The binder covers a largely helical surface of the flagellar protein FliS from Ligilactobacillus, where nonpolar side chains lie among polar and charged ones. Nothing here is measured: all structures and effects on binding are computed predictions.

Target sequence: MTNPYASHKNDYLRNQVMSASPNKLIEMLIEGAIKSIKKAEMAIEDKKIEAANNEIVHAQDIVDELKFSVNKEIEGDIPQQLISTYDVVEQELIQANIHKDKNHLEIALTMLNELLDAWKQITK

Starting minibinder, 64 residues: SRRRRLRETLWRLTFLAILAKNEYDPDDRDEEEYRSYRSWIESQQRKTIQALEEVEAAGGDDDE

In silico complex, binder last:
């Protein structure tokens, strides 16, 4: 049965995504990747290997989109630093998925949380 | 520019599809609602792609 109040969740998300600034969208994607990684950690603890795989792959999809959204027209080395950071996060997610290992997920979480904090400071 | 707005819409619809999957919880038994919402998003993406093809066929807008 479809919950009528659950459809308001989709409407709310749609409104956020369609109206948010480009910088806010990047924040939302980073937060989405973090959420997926935390769900993967819980799935590993619960021995739900398929769920862990699905959440790790979803986090990889988000990081790929973040990487493709980097504005390479920005002067200096910040665009390449962002791309390199996303590449390292992807490598940790790949290793976590191969080994079902929370340690690799924790490294990815640390990097994404640091990036999120920096991003929030420049989008104030 | 119409082309720029259509590309931005497609980009945002892609983000929406990705983030909507984050909100899906199979344990809450909302799979039907998620599948319906995903289908709606895909329909909007198809409409946007078709509009972009029409803009390109008409010579396009250089304001990208």
């Amino acid at each position: 049965m479809t919950n009528p109040y659950a459809s308001h969740k989709n409407d709310y998300l749609r409104n956020q995504v369609m109206s948010a600034s480009p910088n806010k969208l990047i924040e939302m994607l980073i937060e989405g990747a973090i959420k997926s990684i935390k769900k993967a950690e819980m799935a590993i603890e619960d021995k739900k290997i398929e769920a862990a795989n699905n959440e790790i792959v979803h986090a990889q999809d988000i990081v790929d989109e973040l990487k493709f959204s980097v504005n390479k027209e920005i002067e200096g080395d910040i665009p390449q630093q962002l791309i390199s950071t996303y590449d390292v996060v992807e490598q940790e997610l790949i290793q976590a998925n191969i080994h079902k290992d929370k340690n690799h997920l924790e490294i990815a979480l640390t990097m994404l949380n640091e990036l999120l904090d920096a991003w929030k400071q420049i989008t104030k | 520019s119409r082309r720029r707005r259509l590309r931005e819409t497609l980009w945002r619809l892609t983000f929406l599809a990705i983030l909507a999957k984050n909100e899906y919880d199979p344990d809450d038994r909302d799979e039907e609602e998620y599948r319906s919402y995903r289908s709606w998003i895909e329909s909007q993406q198809r409409k946007t792609i078709q509009a972009l093809e029409e803009v390109e066929a008409a010579g396009g807008d250089d304001d990208e």

The binder's first helix makes most of the contacts, while its second meets the target near Asn10 and Arg14. Each round tests one substitution in the best design so far, called the reference.

The first round tests Y37F in the second helix, where Tyr37 rests against the target's Asn10 and hydrogen bonds to its backbone. Swapping in Y37F is predicted to leave an equally good binder, so the reference stands. Phe37 still touches Asn10, which suggests that the lost hydrogen bond is worth little.

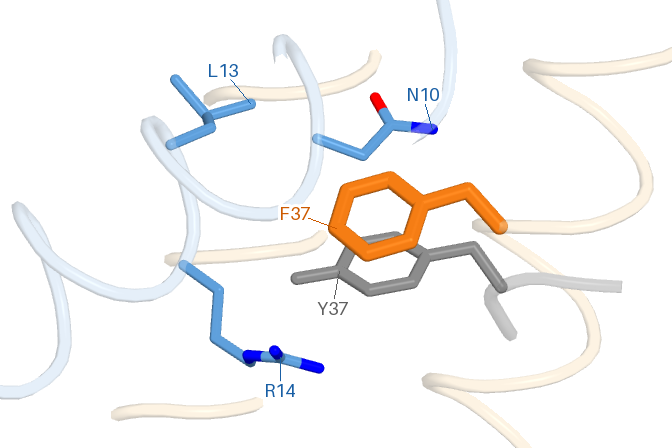
Y37F, with the old side chain in gray, the new one in orange and target residues Asn10, Leu13 and Arg14 in blue. These views use one predicted model apiece and draw its polar contacts as dashes; the text counts only contacts that most of the models share.

L19M alters the first helix, where Leu19 nestles against the target's Leu13, Met28 and Leu29. The computed verdict is a probable loss in affinity, and Leu19 stays. The variant cannot be placed reliably on the target, but flexible methionine may fit this nonpolar patch less well than branched leucine.

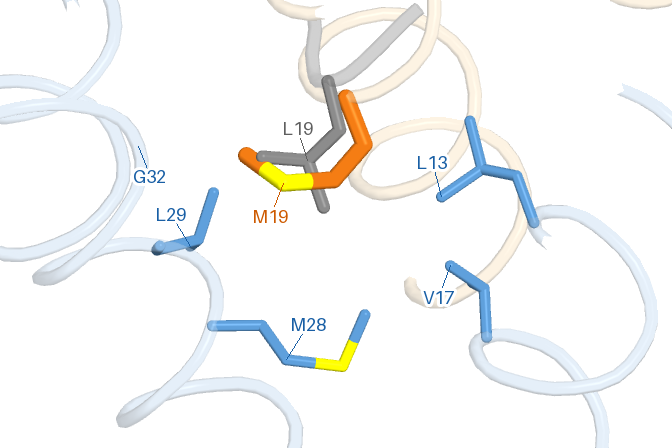
L19M beside target residues Leu13, Val17, Met28, Leu29 and Gly32.

One turn earlier, F15V replaces a phenylalanine that lies against the target's Leu25, Leu29 and Glu65. Predicted binding strength is higher than for the reference, and F15V is carried forward. Val15 touches the target's Val17 and Leu29. Elsewhere, binder Trp11 gains a hydrogen bond to Glu65, and binder Leu13 reaches the target's Met18. The smaller side chain may let the helix settle more snugly.

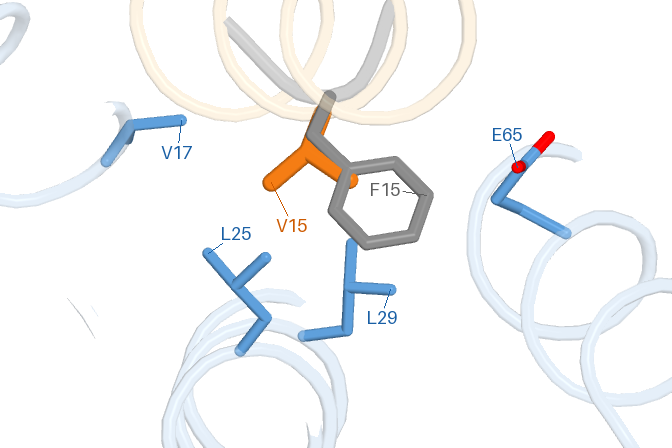
F15V with target residues Val17, Leu25, Leu29 and Glu65.

K21L changes a first-helix lysine that leans on the target's His58. With K21L in place, the target is predicted to be engaged less well than by the reference, which is kept. Leu21 still touches His58, but binder Asn22 loses its hydrogen bond to the target's Ser36. Nonpolar contact is apparently only part of what lysine supplies.

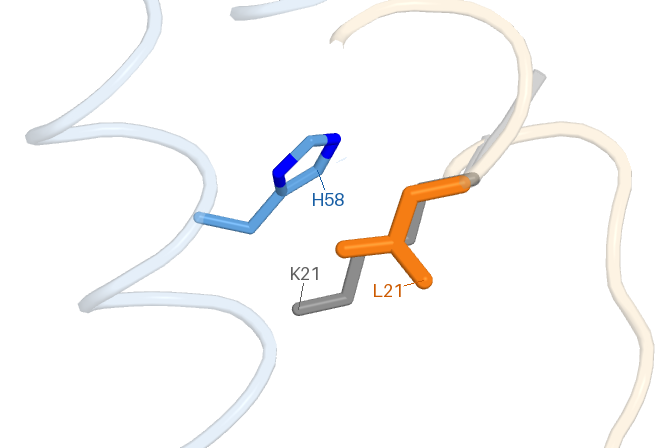
K21L next to the target's His58.

In the second helix, W40Q replaces a tryptophan lying against the target's Arg14. The modelled variant seems to bind about as strongly as the reference and is not adopted. Gln40 makes no lasting target contact, but binder Gln44 gains a hydrogen bond to Arg14, perhaps compensating for the missing ring.

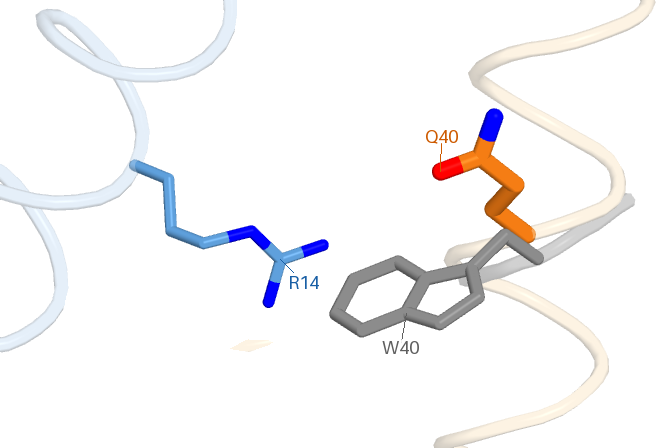
W40Q and the target's Arg14.

T14R modifies the first helix, where Thr14 only grazes the target's Glu65. Computed affinity holds steady, and Thr14 remains. The new arginine forms a salt bridge with Glu65, while binder Asn22 and Asp30 lose their links to the target's Ser36 and Lys9, respectively. The gain and losses may cancel.

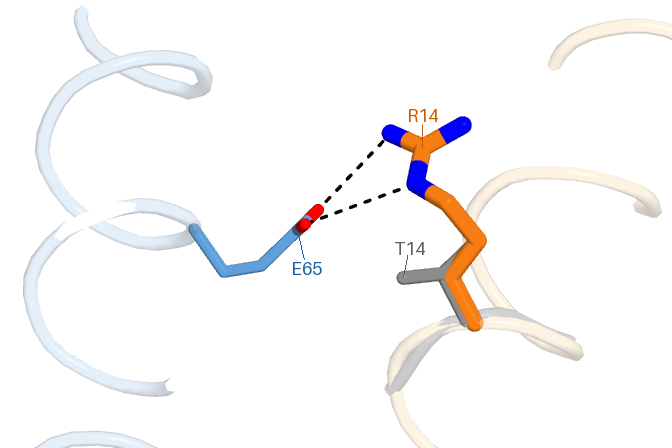
T14R near the target's Glu65.

R12L replaces Arg12 of the first helix, which hydrogen bonds to the target backbone at Val17 and Ala20 and lies along Met18 and Leu25. Swapping in R12L is expected to leave a far weaker binder, so it is dropped. No dependable bound structure emerges. A leucine side chain cannot donate hydrogen bonds to backbone carbonyls, a likely cause of the loss.

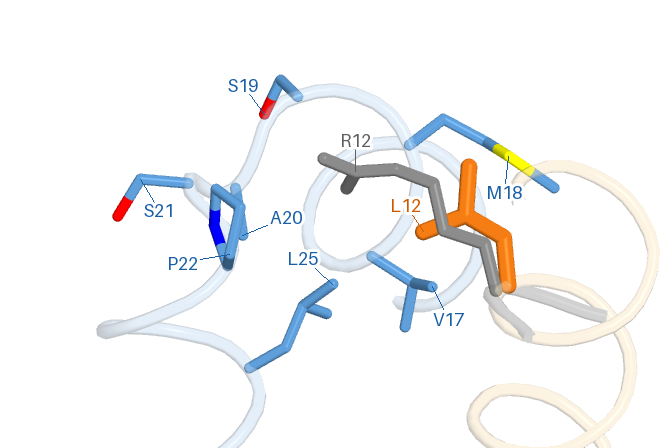
R12L with target residues Val17 through Pro22 and Leu25.

Next door, W11R exchanges a tryptophan that covers the target's Pro22, Leu25 and Ile26 and hydrogen bonds to Glu65. The prediction is that this probably makes no real difference, and Trp11 is retained. Arg11 hydrogen bonds to the target's Ser69, while binder Arg12 and Tyr24 gain hydrogen bonds to the target's Met18 backbone and Asn10, respectively. These polar contacts may offset the lost packing.

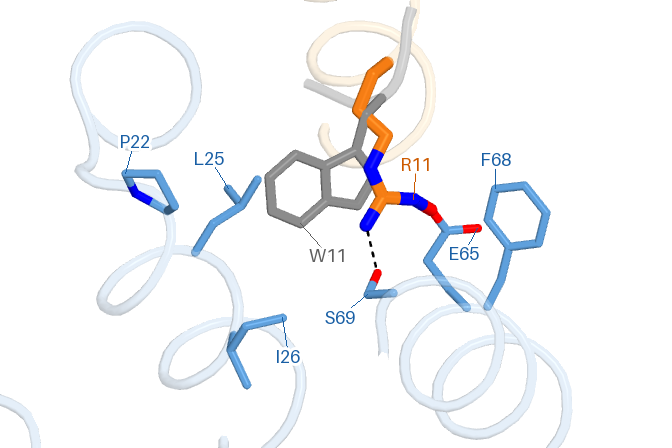
W11R among target residues Pro22, Leu25, Ile26, Glu65, Phe68 and Ser69.

Y37N returns to Tyr37, which touches the target's Asn10 and bonds to its backbone. Modelled binding strength seems level with the reference, which stays as it is. Asn37 keeps contact with Asn10 and hydrogen bonds to the target's Arg14, apparently an even trade.

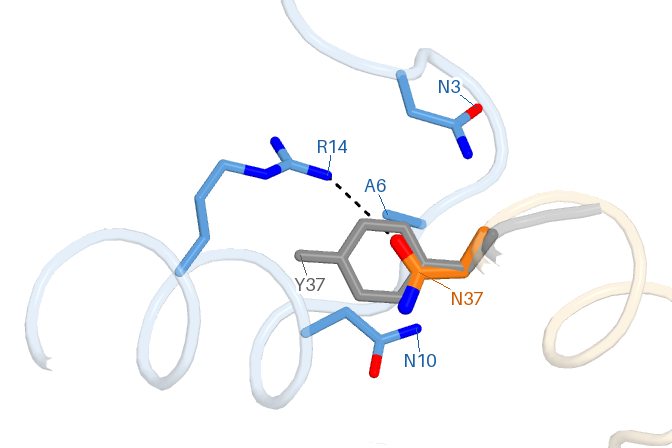
Y37N with target residues Asn3, Ala6, Asn10 and Arg14.

R12I puts isoleucine in place of the arginine that bonds to the target backbone at Val17 and Ala20. With R12I in place, predicted engagement of the target is far worse, and Arg12 stays. The new contacts are uncertain, but isoleucine, like leucine, lacks arginine's reach and polar tip, which probably explains the result.

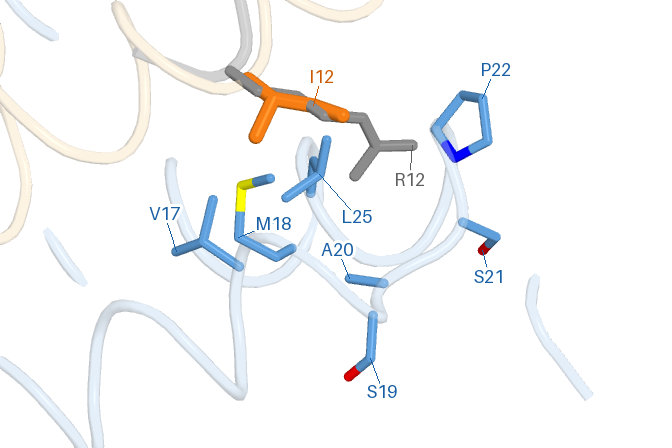
R12I beside target residues Val17 through Pro22 and Leu25.

R12V tries valine at the same site, where arginine also runs along the target's Met18 and Leu25. The modelled variant seems to bind far less strongly than the reference and is set aside. Its placement is again unresolved. Leucine, isoleucine and valine together suggest that nonpolar packing cannot stand in for the hydrogen bonds to the target backbone.

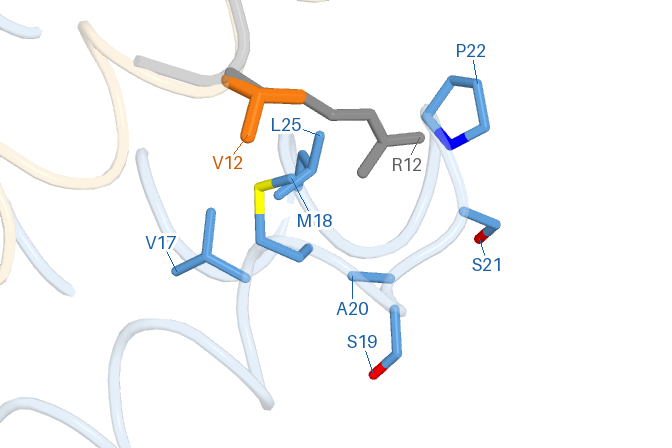
R12V with target residues Val17 through Pro22 and Leu25.

Through K21R, the lysine resting on the target's His58 becomes arginine. Predicted affinity holds steady, so Lys21 is kept. Arg21 preserves the His58 contact and adds a salt bridge to the target's Glu55, although binder Asn22 loses its hold on Lys35 and Ser36. Either long, positively charged side chain appears to suit this site.

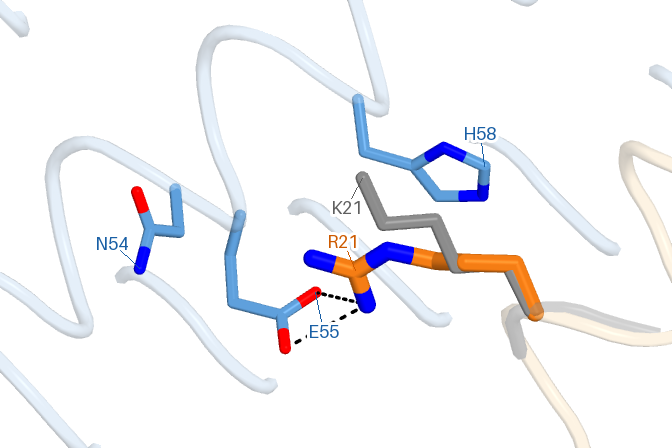
K21R near target residues Asn54, Glu55 and His58.

N22H alters Asn22 of the first helix, which touches the target's Lys35 and hydrogen bonds to Ser36, His58, the backbone of Gly32 and, through its own backbone, Lys39. Swapping in N22H is predicted to leave a weaker binder, and the reference stands. His22 contacts Lys35, Ser36 and His58 but keeps only the hydrogen bond to Ser36, and the backbone of binder Ile18 loses its bond to His58. The larger ring probably disrupts a polar network that fits a small amide.

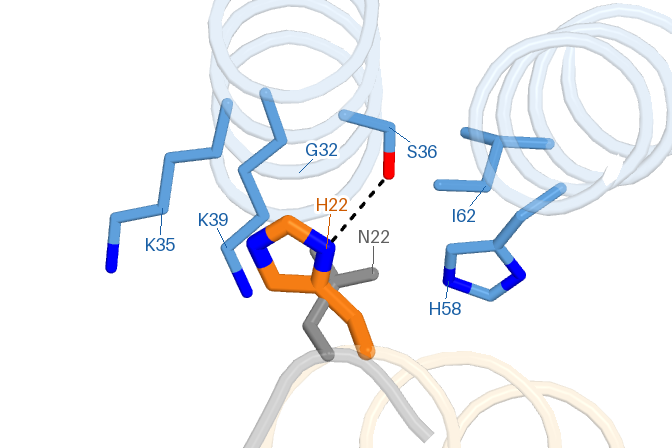
N22H among target residues Gly32, Lys35, Ser36, Lys39, His58 and Ile62.

K21N places asparagine where Lys21 meets the target's His58. The computed reading is a probable large loss in affinity, and the substitution is discarded. The bound arrangement is too uncertain to read, though a short, neutral side chain lacks the length and charge that lysine and arginine share.

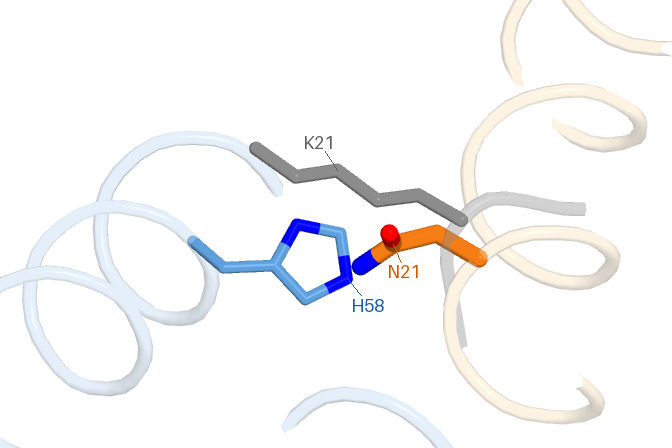
K21N beside the target's His58.

Y37F is now tested in the reference carrying Val15, where Tyr37 still touches the target's Asn10 and bonds to its backbone. Predicted binding strength is higher than for the reference, and Y37F is carried forward. Phe37 rests on Asn10 without the hydrogen bond, and binder Glu23 gains contact with the target's Lys9. The contacts do not explain why this substitution was neutral earlier; its effect may depend on the rest of the design.

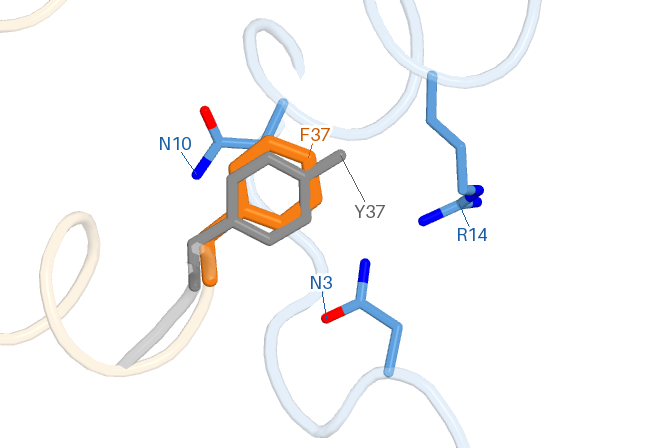
Y37F with target residues Asn3, Asn10 and Arg14.

K21H substitutes histidine for the lysine against the target's His58. With K21H in place, the target is expected to be engaged far worse than by the reference, so Lys21 remains. His21 still touches His58, as binder Ile18 now does, so the contacts do not account for the loss. Histidine is shorter than lysine and mostly uncharged, consistent with a preference for length and positive charge.

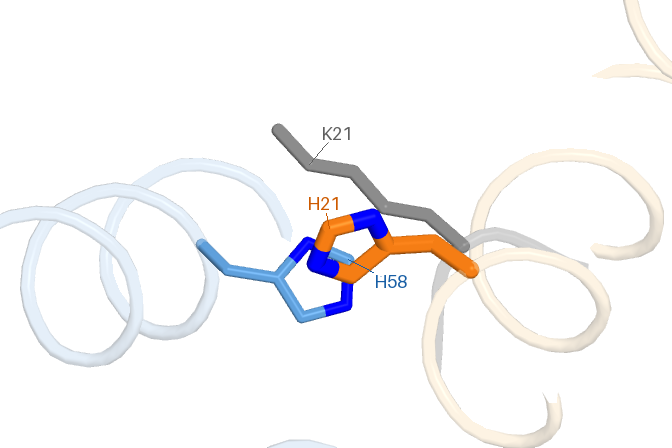
K21H and the target's His58.

I18L changes Ile18 of the first helix, which contacts the target's Leu29, Ile62 and Glu65 and hydrogen bonds through its backbone to His58. The modelled variant seems to bind more strongly than the reference and replaces it. Leu18 keeps the backbone bond and lies against His58, Asp61, Ile62 and Glu65, while binder Leu19 picks up the target's Leu29. Moving the branch point outward plausibly lets these neighbours share the surface better.

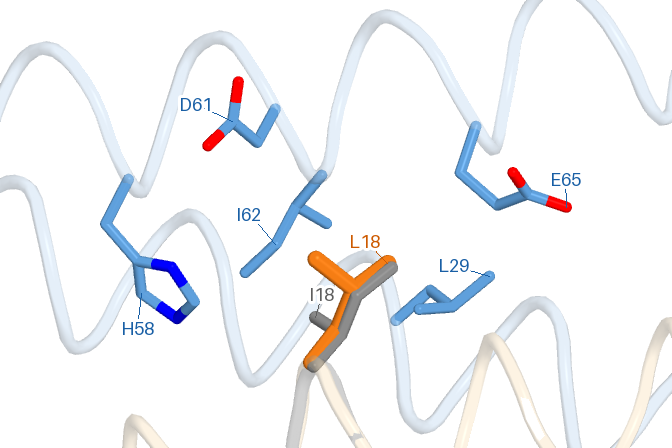
I18L among target residues Leu29, His58, Asp61, Ile62 and Glu65.

The best design overall is F15V+I18L+Y37F. It is predicted to bind far better than the start, and its interface is modelled with confidence.

Final sequence: SRRRRLRETLWRLTVLALLAKNEYDPDDRDEEEYRSFRSWIESQQRKTIQALEEVEAAGGDDDE

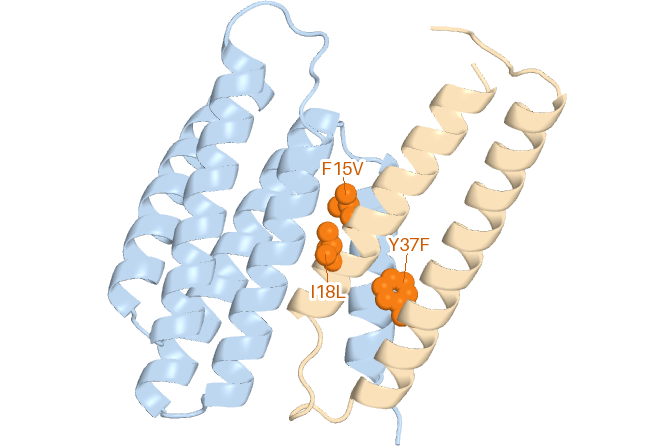
The final complex, with the target in pale blue, the binder in pale orange and the side chains that differ from the start as orange spheres.

Against this surface of FliS, the predictions favor a first helix with a closely fitted aliphatic core: valine over phenylalanine at binder position 15, leucine over isoleucine at 18, and leucine over methionine at 19. They also favor polar anchors on either side, with Arg12 bonding to the target backbone at Val17 and Ala20, and Asn22 bonding around the target's Gly32 and Ser36. Position 21 does best with long, positively charged lysine or arginine.

Binder positions 11, 14 and 40 tolerate the one alternative tried at each, and position 37 favors phenylalanine in the design carrying Val15. The choices to avoid are aliphatic residues at 12, histidine at 22, and leucine or especially asparagine or histidine at 21. An added salt bridge is not enough to raise predicted affinity here, and the gains come from refining nonpolar side chains while keeping the polar anchors.